The target is NADH:ubiquinone oxidoreductase intermediate-associated protein 30 domain-containing protein, or possibly one domain of it. Its site is made largely of loops and strands, with aromatic and aliphatic side chains lying among charged ones.

Target sequence: MKIHNIASVVAVSLLLPSGFVSANQSWYIVNDSVMGGLSTSQVYEKDDALVFSGTVSLENNGGFASVRTAINTNEQAANQISLRVKGDGQTYQLRLRTTQYLDGPAYTTSFKTTKDEWHLVNFTPSDFSLTFRGRILEQNPNFYFKDIRQLGIMIAKKQQGDFKLEINQIAFNNS

The starting design is a 64-residue minibinder: MREPEKEIEKKYPKIVEESKDAPDALDKAIKYLKENGLYEKLSDEELKEIFESLIKLMEERDSR

Co-folded model of the target and the binder:
């Protein structure tokens, strides 16, 4: 059976020299519907980029949309993570977890986007705070990118309305 | 302190002793809570307190 699975197509454009080495990344949506919210979103490939788009609703105490993928760093040391993104002027969060469990704390940082412009954003571990359900647990946590097993992108912070983010590179590396 | 929180608190010494670092301690705590049906019984505030406590205990261990 052949189905056009939008969520699985971006793996080639995300296979960079160190960190993300899975050839067929499966991205999955986690929206505020888990708490009764009404945000919607989708993820698909276009022009060798992952496209994450949808609509954030603040109704029913909601206010976020997110997309996640399992990753395998193969225990390779890295001192930064780099993303190449084109957004809509809104702010997005990069969220990293050291486990396969999906509902625990995440190492979180934010990046602003400029409408219709590709940018390279870079982060070191010191750019992250450990967060749990919107609250900071630790401002400057000690953790290592080699231990990361899940990566997510989220839009929240009461940014109601339509959103679109394109990503064509995600890499753990050393600079 | 409610009974689910008391149950995992009894495990803090073992979690702290066996964990590589704070991330590992949090992962072990989540695993314990899920395996024992306790995770869904705890509020967000109680879970936050558990995680904060383990982070603090790991910092104390690692500063020795």
């Amino acid at each position: 059976m052949k189905i056009h699975n939008i969520a699985s197509v971006v793996a080639v454009s995300l296979l960079l020299p160190s960190g993300f080495v899975s050839a067929n990344q499966s991205w999955y949506i986690v929206n505020d519907s888990v708490m009764g919210g009404l945000s919607t979103s989708q993820v698909y490939e276009k022009d060798d980029a992952l496209v994450f788009s949808g609509t954030v609703s603040l109704e029913n105490n909601g206010g976020f949309a997110s997309v996640r993928t399992a990753i395998n760093t193969n225990e390779q040391a890295a001192n930064q993570i780099s993303l190449r993104v084109k957004g809509d002027g809104q702010t997005y969060q990069l969220r990293l977890r050291t486990t396969q469990y999906l509902d625990g704390p995440a190492y979180t940082t934010s990046f602003k986007t400029t409408k219709d412009e590709w940018h390279l954003v870079n982060f070191t571990p010191s750019d992250f705070s450990l967060t749990f359900r919107g609250r900071i647990l630790e401002q400057n946590p000690n953790f290592y990118f080699k231990d990361i097993r899940q990566l997510g992108i989220m839009i929240a912070k009461k940014q109601q309305g339509d959103f679109k983010l394109e990503i064509n590179q995600i890499a753990f590396n050393n600079s | 302190m409610r009974e689910p929180e008391k149950e995992i608190e009894k495990k803090y010494p073992k979690i702290v002793e066996e964990s590589k670092d704070a991330p590992d301690a949090l992962d072990k705590a989540i695993k314990y809570l899920k395996e024992n049906g306790l995770y869904e019984k705890l509020s967000d505030e109680e879970l936050k307190e558990i995680f904060e406590s383990l982070i603090k205990l790991m910092e104390e261990r690692d500063s020795r």

The binder's second helix lies along target residues T98, T99 and Y101, and the loop after it meets D103. Its third helix crosses the target's P105, F132, R133, R135, L137 and E138. All structures and binding effects described here are computed, not measured in a laboratory. Each variant is compared with the reference, the best design so far, which is initially the starting design.

What does Y39V do in the loop between the binder's second and third helices? It is expected to hurt binding. Y39 rests against target D103 and hydrogen-bonds to its backbone, whereas the valine variant cannot be placed reliably on the target. A short, branched side chain probably lacks the reach of the ring.

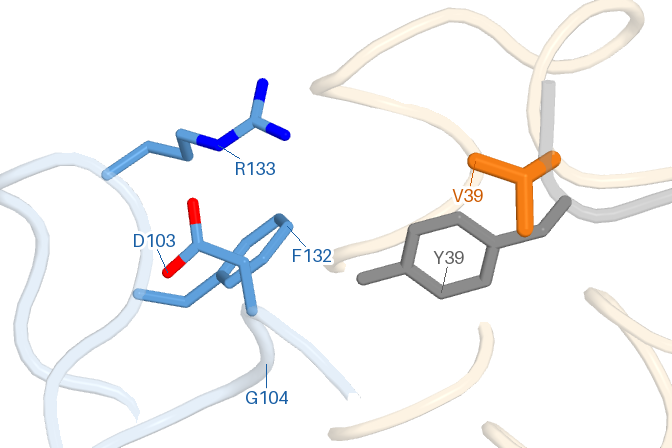
Y39V near target D103, G104, F132 and R133, with the old side chain gray, the new one orange and target residues blue. Each close-up shows one of several predicted models, with close polar atoms joined by dashes; the text counts only contacts that most of the models share.

How do L26E and K48F fare together? The pair is expected to hurt badly, and no dependable binding arrangement emerges. L26, in the second helix, only grazes target P105 and L130, while K48, in the third, lies against R135 and L137. A charge in nonpolar surroundings could be costly, as could a bulky ring at 48, but the effects cannot be separated.

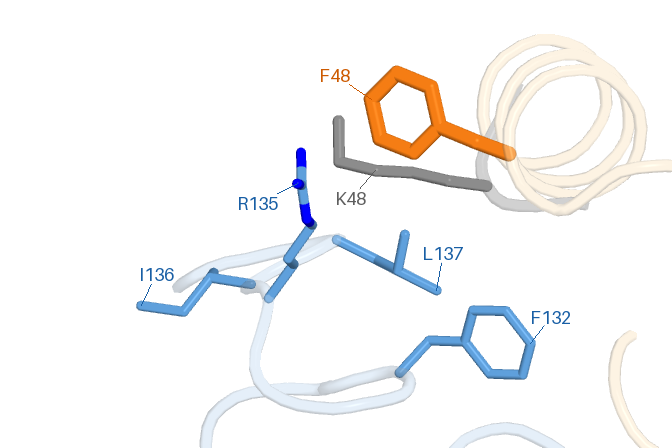
K48F, with the variant laid onto the earlier design's pose, beside target F132, R135, I136 and L137.

What happens with L47F in the third helix? This mutation is expected to hurt. L47 sits against target F132, and with phenylalanine the binder's position becomes uncertain. Aromatic rings can pair well, but this space may suit the smaller, more adaptable leucine.

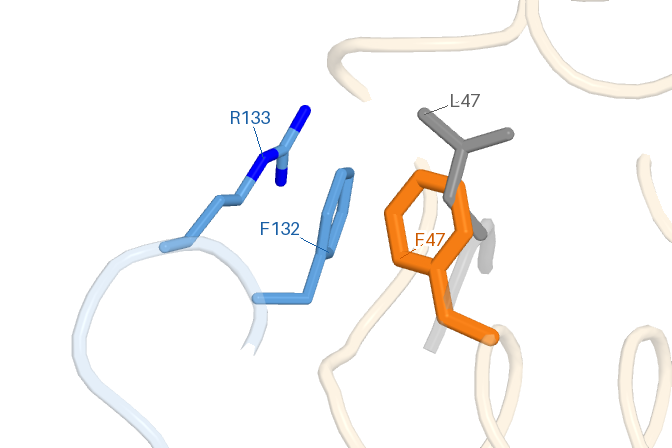
L47F beside target F132 and R133.

And F51L, one helical turn along? Leucine here is expected to hurt binding. F51 spans a nonpolar patch formed by target P105, F132 and L137, and the variant has no convincing placement. Leucine keeps the hydrophobic character but probably covers the patch less well than a broad ring.

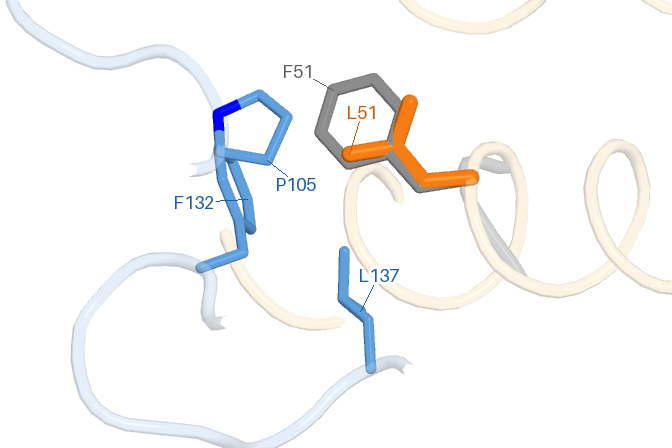
F51L among target P105, F132 and L137.

What follows from combining D27N, D44E and E45T? They are expected to hurt greatly. In the reference, D27 hydrogen-bonds to target T98 and touches T99, D44 forms a salt bridge with R133, and E45 forms one with R135. The variant removes the charges at 27 and 45 and lengthens the acid at 44. Its binding geometry is unresolved, and no single mutation can be blamed.

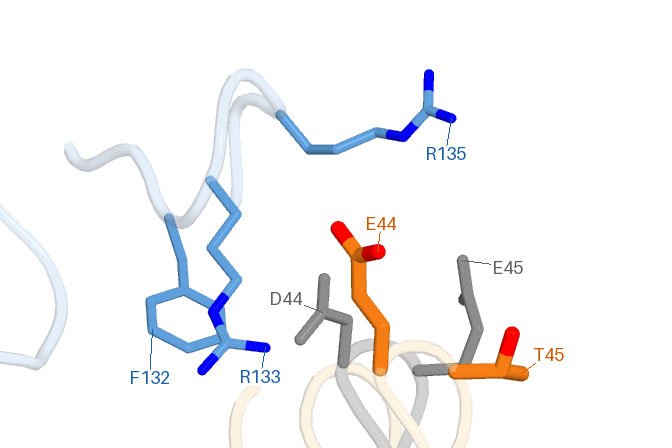
D44E and E45T near target F132, R133 and R135.

What does K48A do on its own? It is expected to help a great deal, and the variant becomes the reference. Lysine lay against target R135 and L137, while alanine keeps only the R135 contact. Elsewhere, binder P23 gains contact with T98, D27 moves its hydrogen bond from T98 to T99, and E45 loses its salt bridge with R135. Removing a long, positive side chain from beside an arginine plausibly relieves repulsion or crowding.

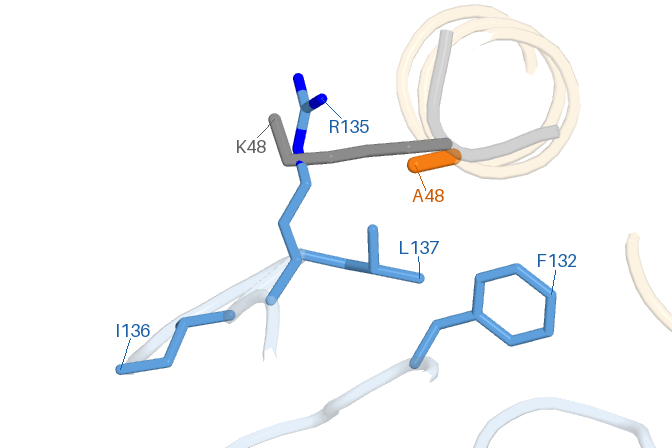
K48A beside target F132, R135, I136 and L137.

How does D44E behave alone, with A48 in place? It is expected to make little difference, so the reference stays. Either acid lies against target R133 and forms a salt bridge with it, suggesting that this flexible arginine accommodates both lengths. Farther away, P23 shifts from T98 to Y107, and the D27 hydrogen bond returns to T98.

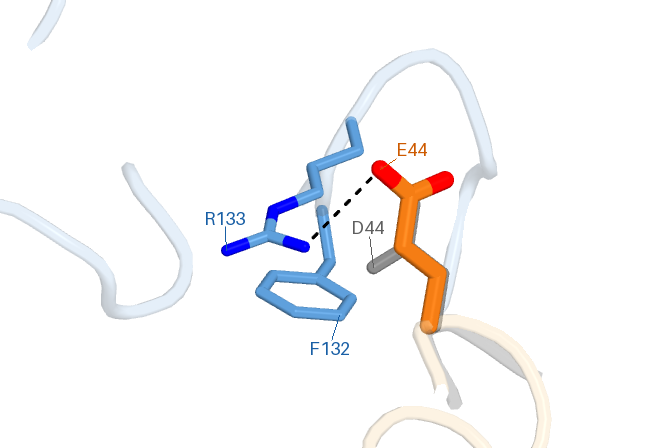
D44E beside target F132 and R133.

What about L26Y, I30F and D44M together? This combination is expected to hurt severely and leaves no trustworthy model of the complex. Previously, L26 brushed target L130, I30 rested on Y101, and D44 paired with R133. The new rings may crowd the second helix's contact face, and methionine cannot form a salt bridge. Any of these could contribute.

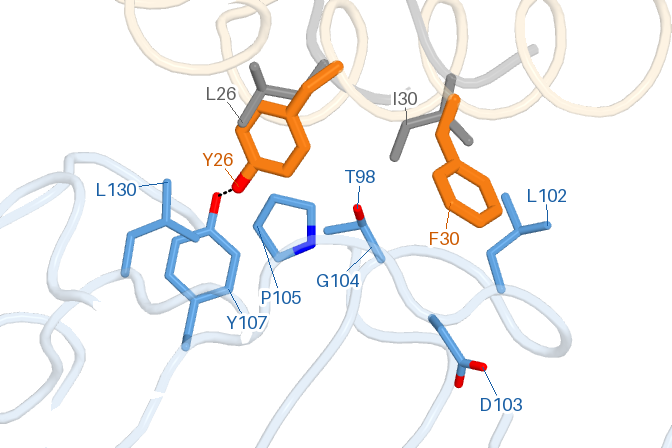
I30F and L26Y near target T98, D103, P105, Y107 and L130.

How does the binder respond to K14N with E52K? The pair is expected to help, and both mutations enter the reference. Position 14, in the first helix, has no steady target contact before or after. E52 touched target L137 and formed a salt bridge with R135, while K52 keeps only the L137 contact. The contacts of P23 with T98 and of A48 with R135 also fade. These losses do not explain the gain, which cannot be assigned to either mutation.

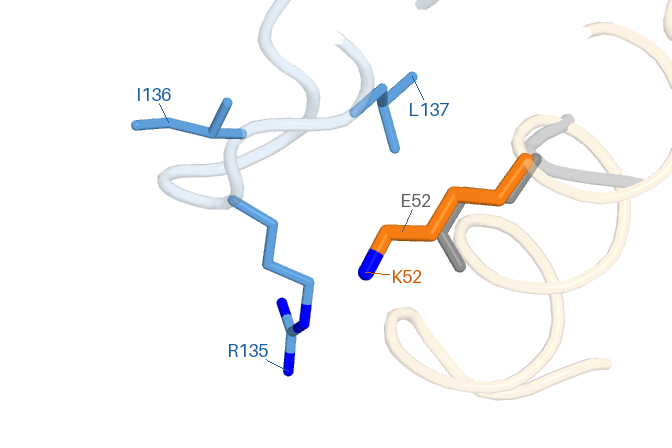
E52K beside target R135, I136 and L137.

What comes of Y39W, K52F and E59H? Predicted binding is about unchanged, and none is carried forward. W39 hydrogen-bonds to target D103 and adds contact with F132, and F52 touches L137 as lysine did. At 59, in the third helix, histidine replaces a like-charge encounter with E138 by a hydrogen bond, although binder I55 loses its contact with E138. Gains and losses may cancel, or each may be small.

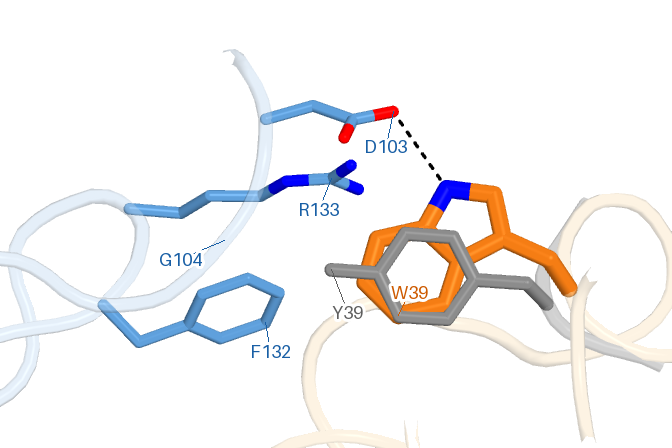
Y39W near target D103, G104, F132 and R133.

What is the effect of A48E? It is expected neither to help nor to hurt appreciably, so alanine stays. A48 only skims target F132, R135 and L137, whereas glutamate lies against R135 and L137 and forms a salt bridge with the arginine. The cost of stripping water from the charges may offset that attraction. Since a longer side chain is tolerated, the drawback of K48 was more likely its charge than its size.

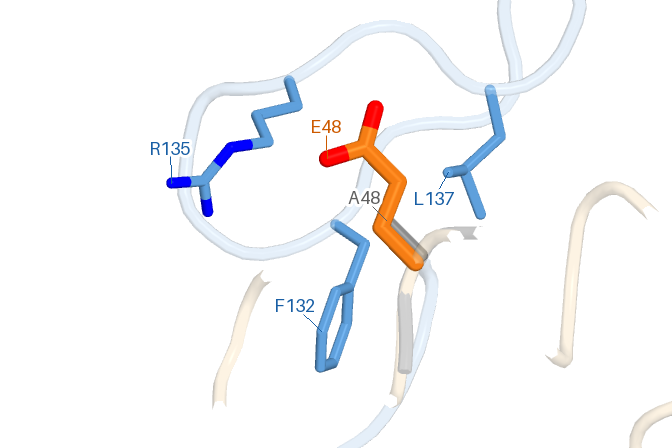
A48E beside target F132, R135 and L137.

How do D27E and I30V play out in the second helix? Together they are expected to hurt. D27 hydrogen-bonds to target T99 and touches T99 and Y101, but E27 retains only the touch on T99. Valine at 30 loses isoleucine's contact with Y101 and just grazes G104 and P105. The helix appears to sit less snugly, though either mutation could be responsible.

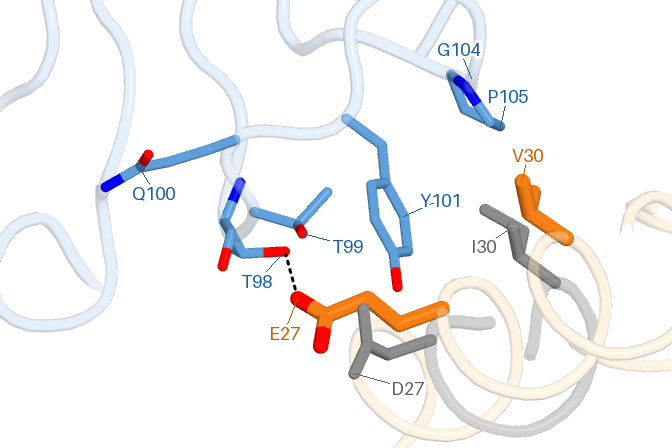
D27E and I30V near target T98, T99, Y101, G104 and P105.

What if I30V is joined instead by K20R and Y39F? This variant is expected to help, and it becomes the reference with all three mutations. R20, in the loop before the second helix, remains near the like-charged target K146 but forms a salt bridge with D147. V30 rests against Y101 and G104, and D27 gains contact with T98. F39 gives up tyrosine's hydrogen bond, keeps its contact with D103 and also reaches F132.

No one mutation can be credited. Still, the result suggests that a ring matters more than a hydroxyl at 39, and that D27E may have been the less suitable change in the previous variant.

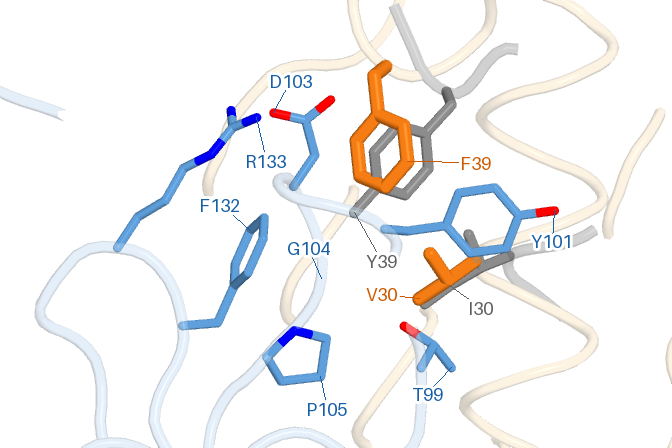
Y39F and I30V near target Y101, D103, G104, P105 and F132.

Where do E45Q and F51L leave the design? They are expected to hurt binding. Glutamate and glutamine at 45 both make only glancing contact with target R135, and L51 meets P105, F132 and L137 just as F51 does. The contacts therefore show no cause. The earlier result for F51L alone makes it the likelier source, though the lost charge may also matter.

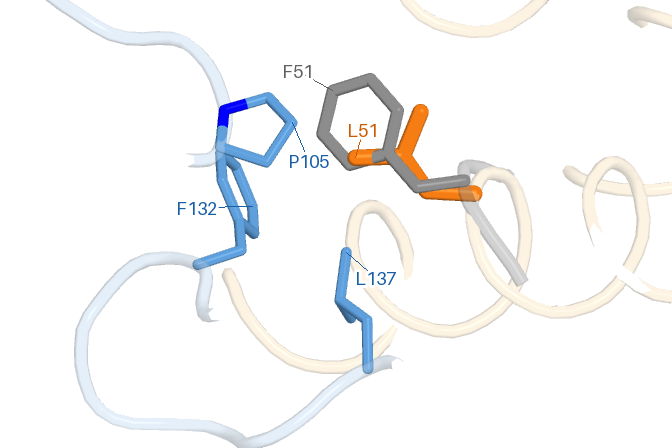
F51L against target P105, F132 and L137.

What do D21E and E45I do as a pair? They are expected to hurt markedly, with no credible docked arrangement. D21, in the loop before the second helix, sits near the like-charged target D147, and E45 only brushes R135. These marginal contacts do not account for so large a loss. A longer acid might worsen the repulsion, and isoleucine is less suited to a helix surface than glutamate, but neither effect is isolated.

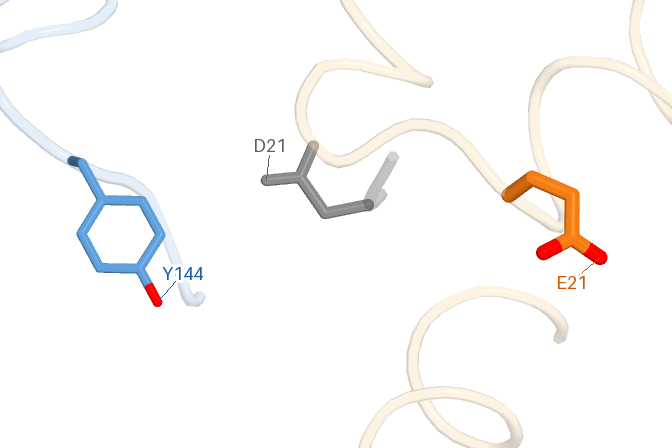
D21E, with the variant laid onto the earlier design's pose, near target Y144.

How does F51M compare with the reference? Methionine is expected to hurt, and phenylalanine stays. Both touch target P105, F132 and L137, so the contact partners do not explain the difference. As with leucine, a nonaromatic side chain probably fills this patch less well than a flat, rigid ring.

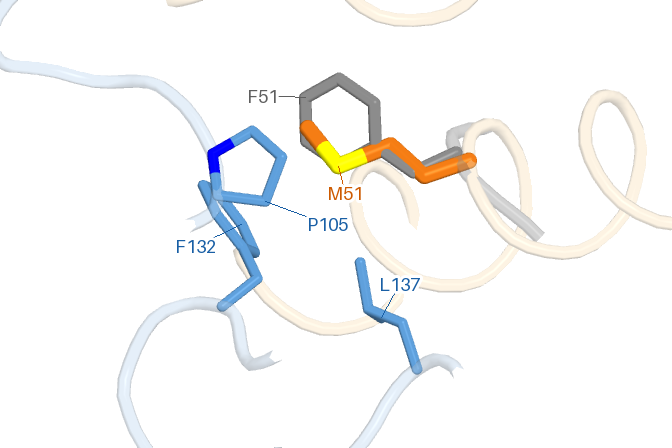
F51M against target P105, F132 and L137.

The best design overall carries K14N, K20R, I30V, Y39F, K48A and E52K. It is predicted to bind far better than the starting design, and its interface is modelled with confidence.

Final sequence: MREPEKEIEKKYPNIVEESRDAPDALDKAVKYLKENGLFEKLSDEELAEIFKSLIKLMEERDSR

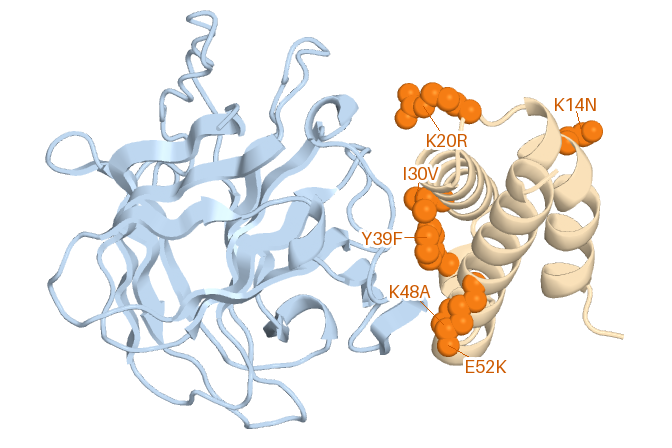
The whole final complex, with the target pale blue, the binder pale orange and side chains that differ from the start as orange spheres.

For this target, the predictions favor a nonpolar center: phenylalanine at binder position 51 over target P105, F132 and L137, leucine at 47 against F132, and an aromatic ring at 39 beside D103. Along the second helix, they favor keeping aspartate at 27 by T98 and T99 and a modest aliphatic side chain at 30 by Y101. Around this center, the best model pairs binder R20 with D147, K34 with D103 and an acid at 44 with R133, where aspartate and glutamate serve about equally. Position 48 suits alanine or glutamate, while 52 appears to accept lysine or phenylalanine against L137.

The predictions argue most clearly against lysine at 48 beside target R135, valine at 39, phenylalanine at 47, and leucine or methionine at 51. Changes at binder positions 21, 26 and 45 call for caution, although they were tried only in combinations. An added salt bridge or hydrogen bond does not by itself ensure better predicted binding.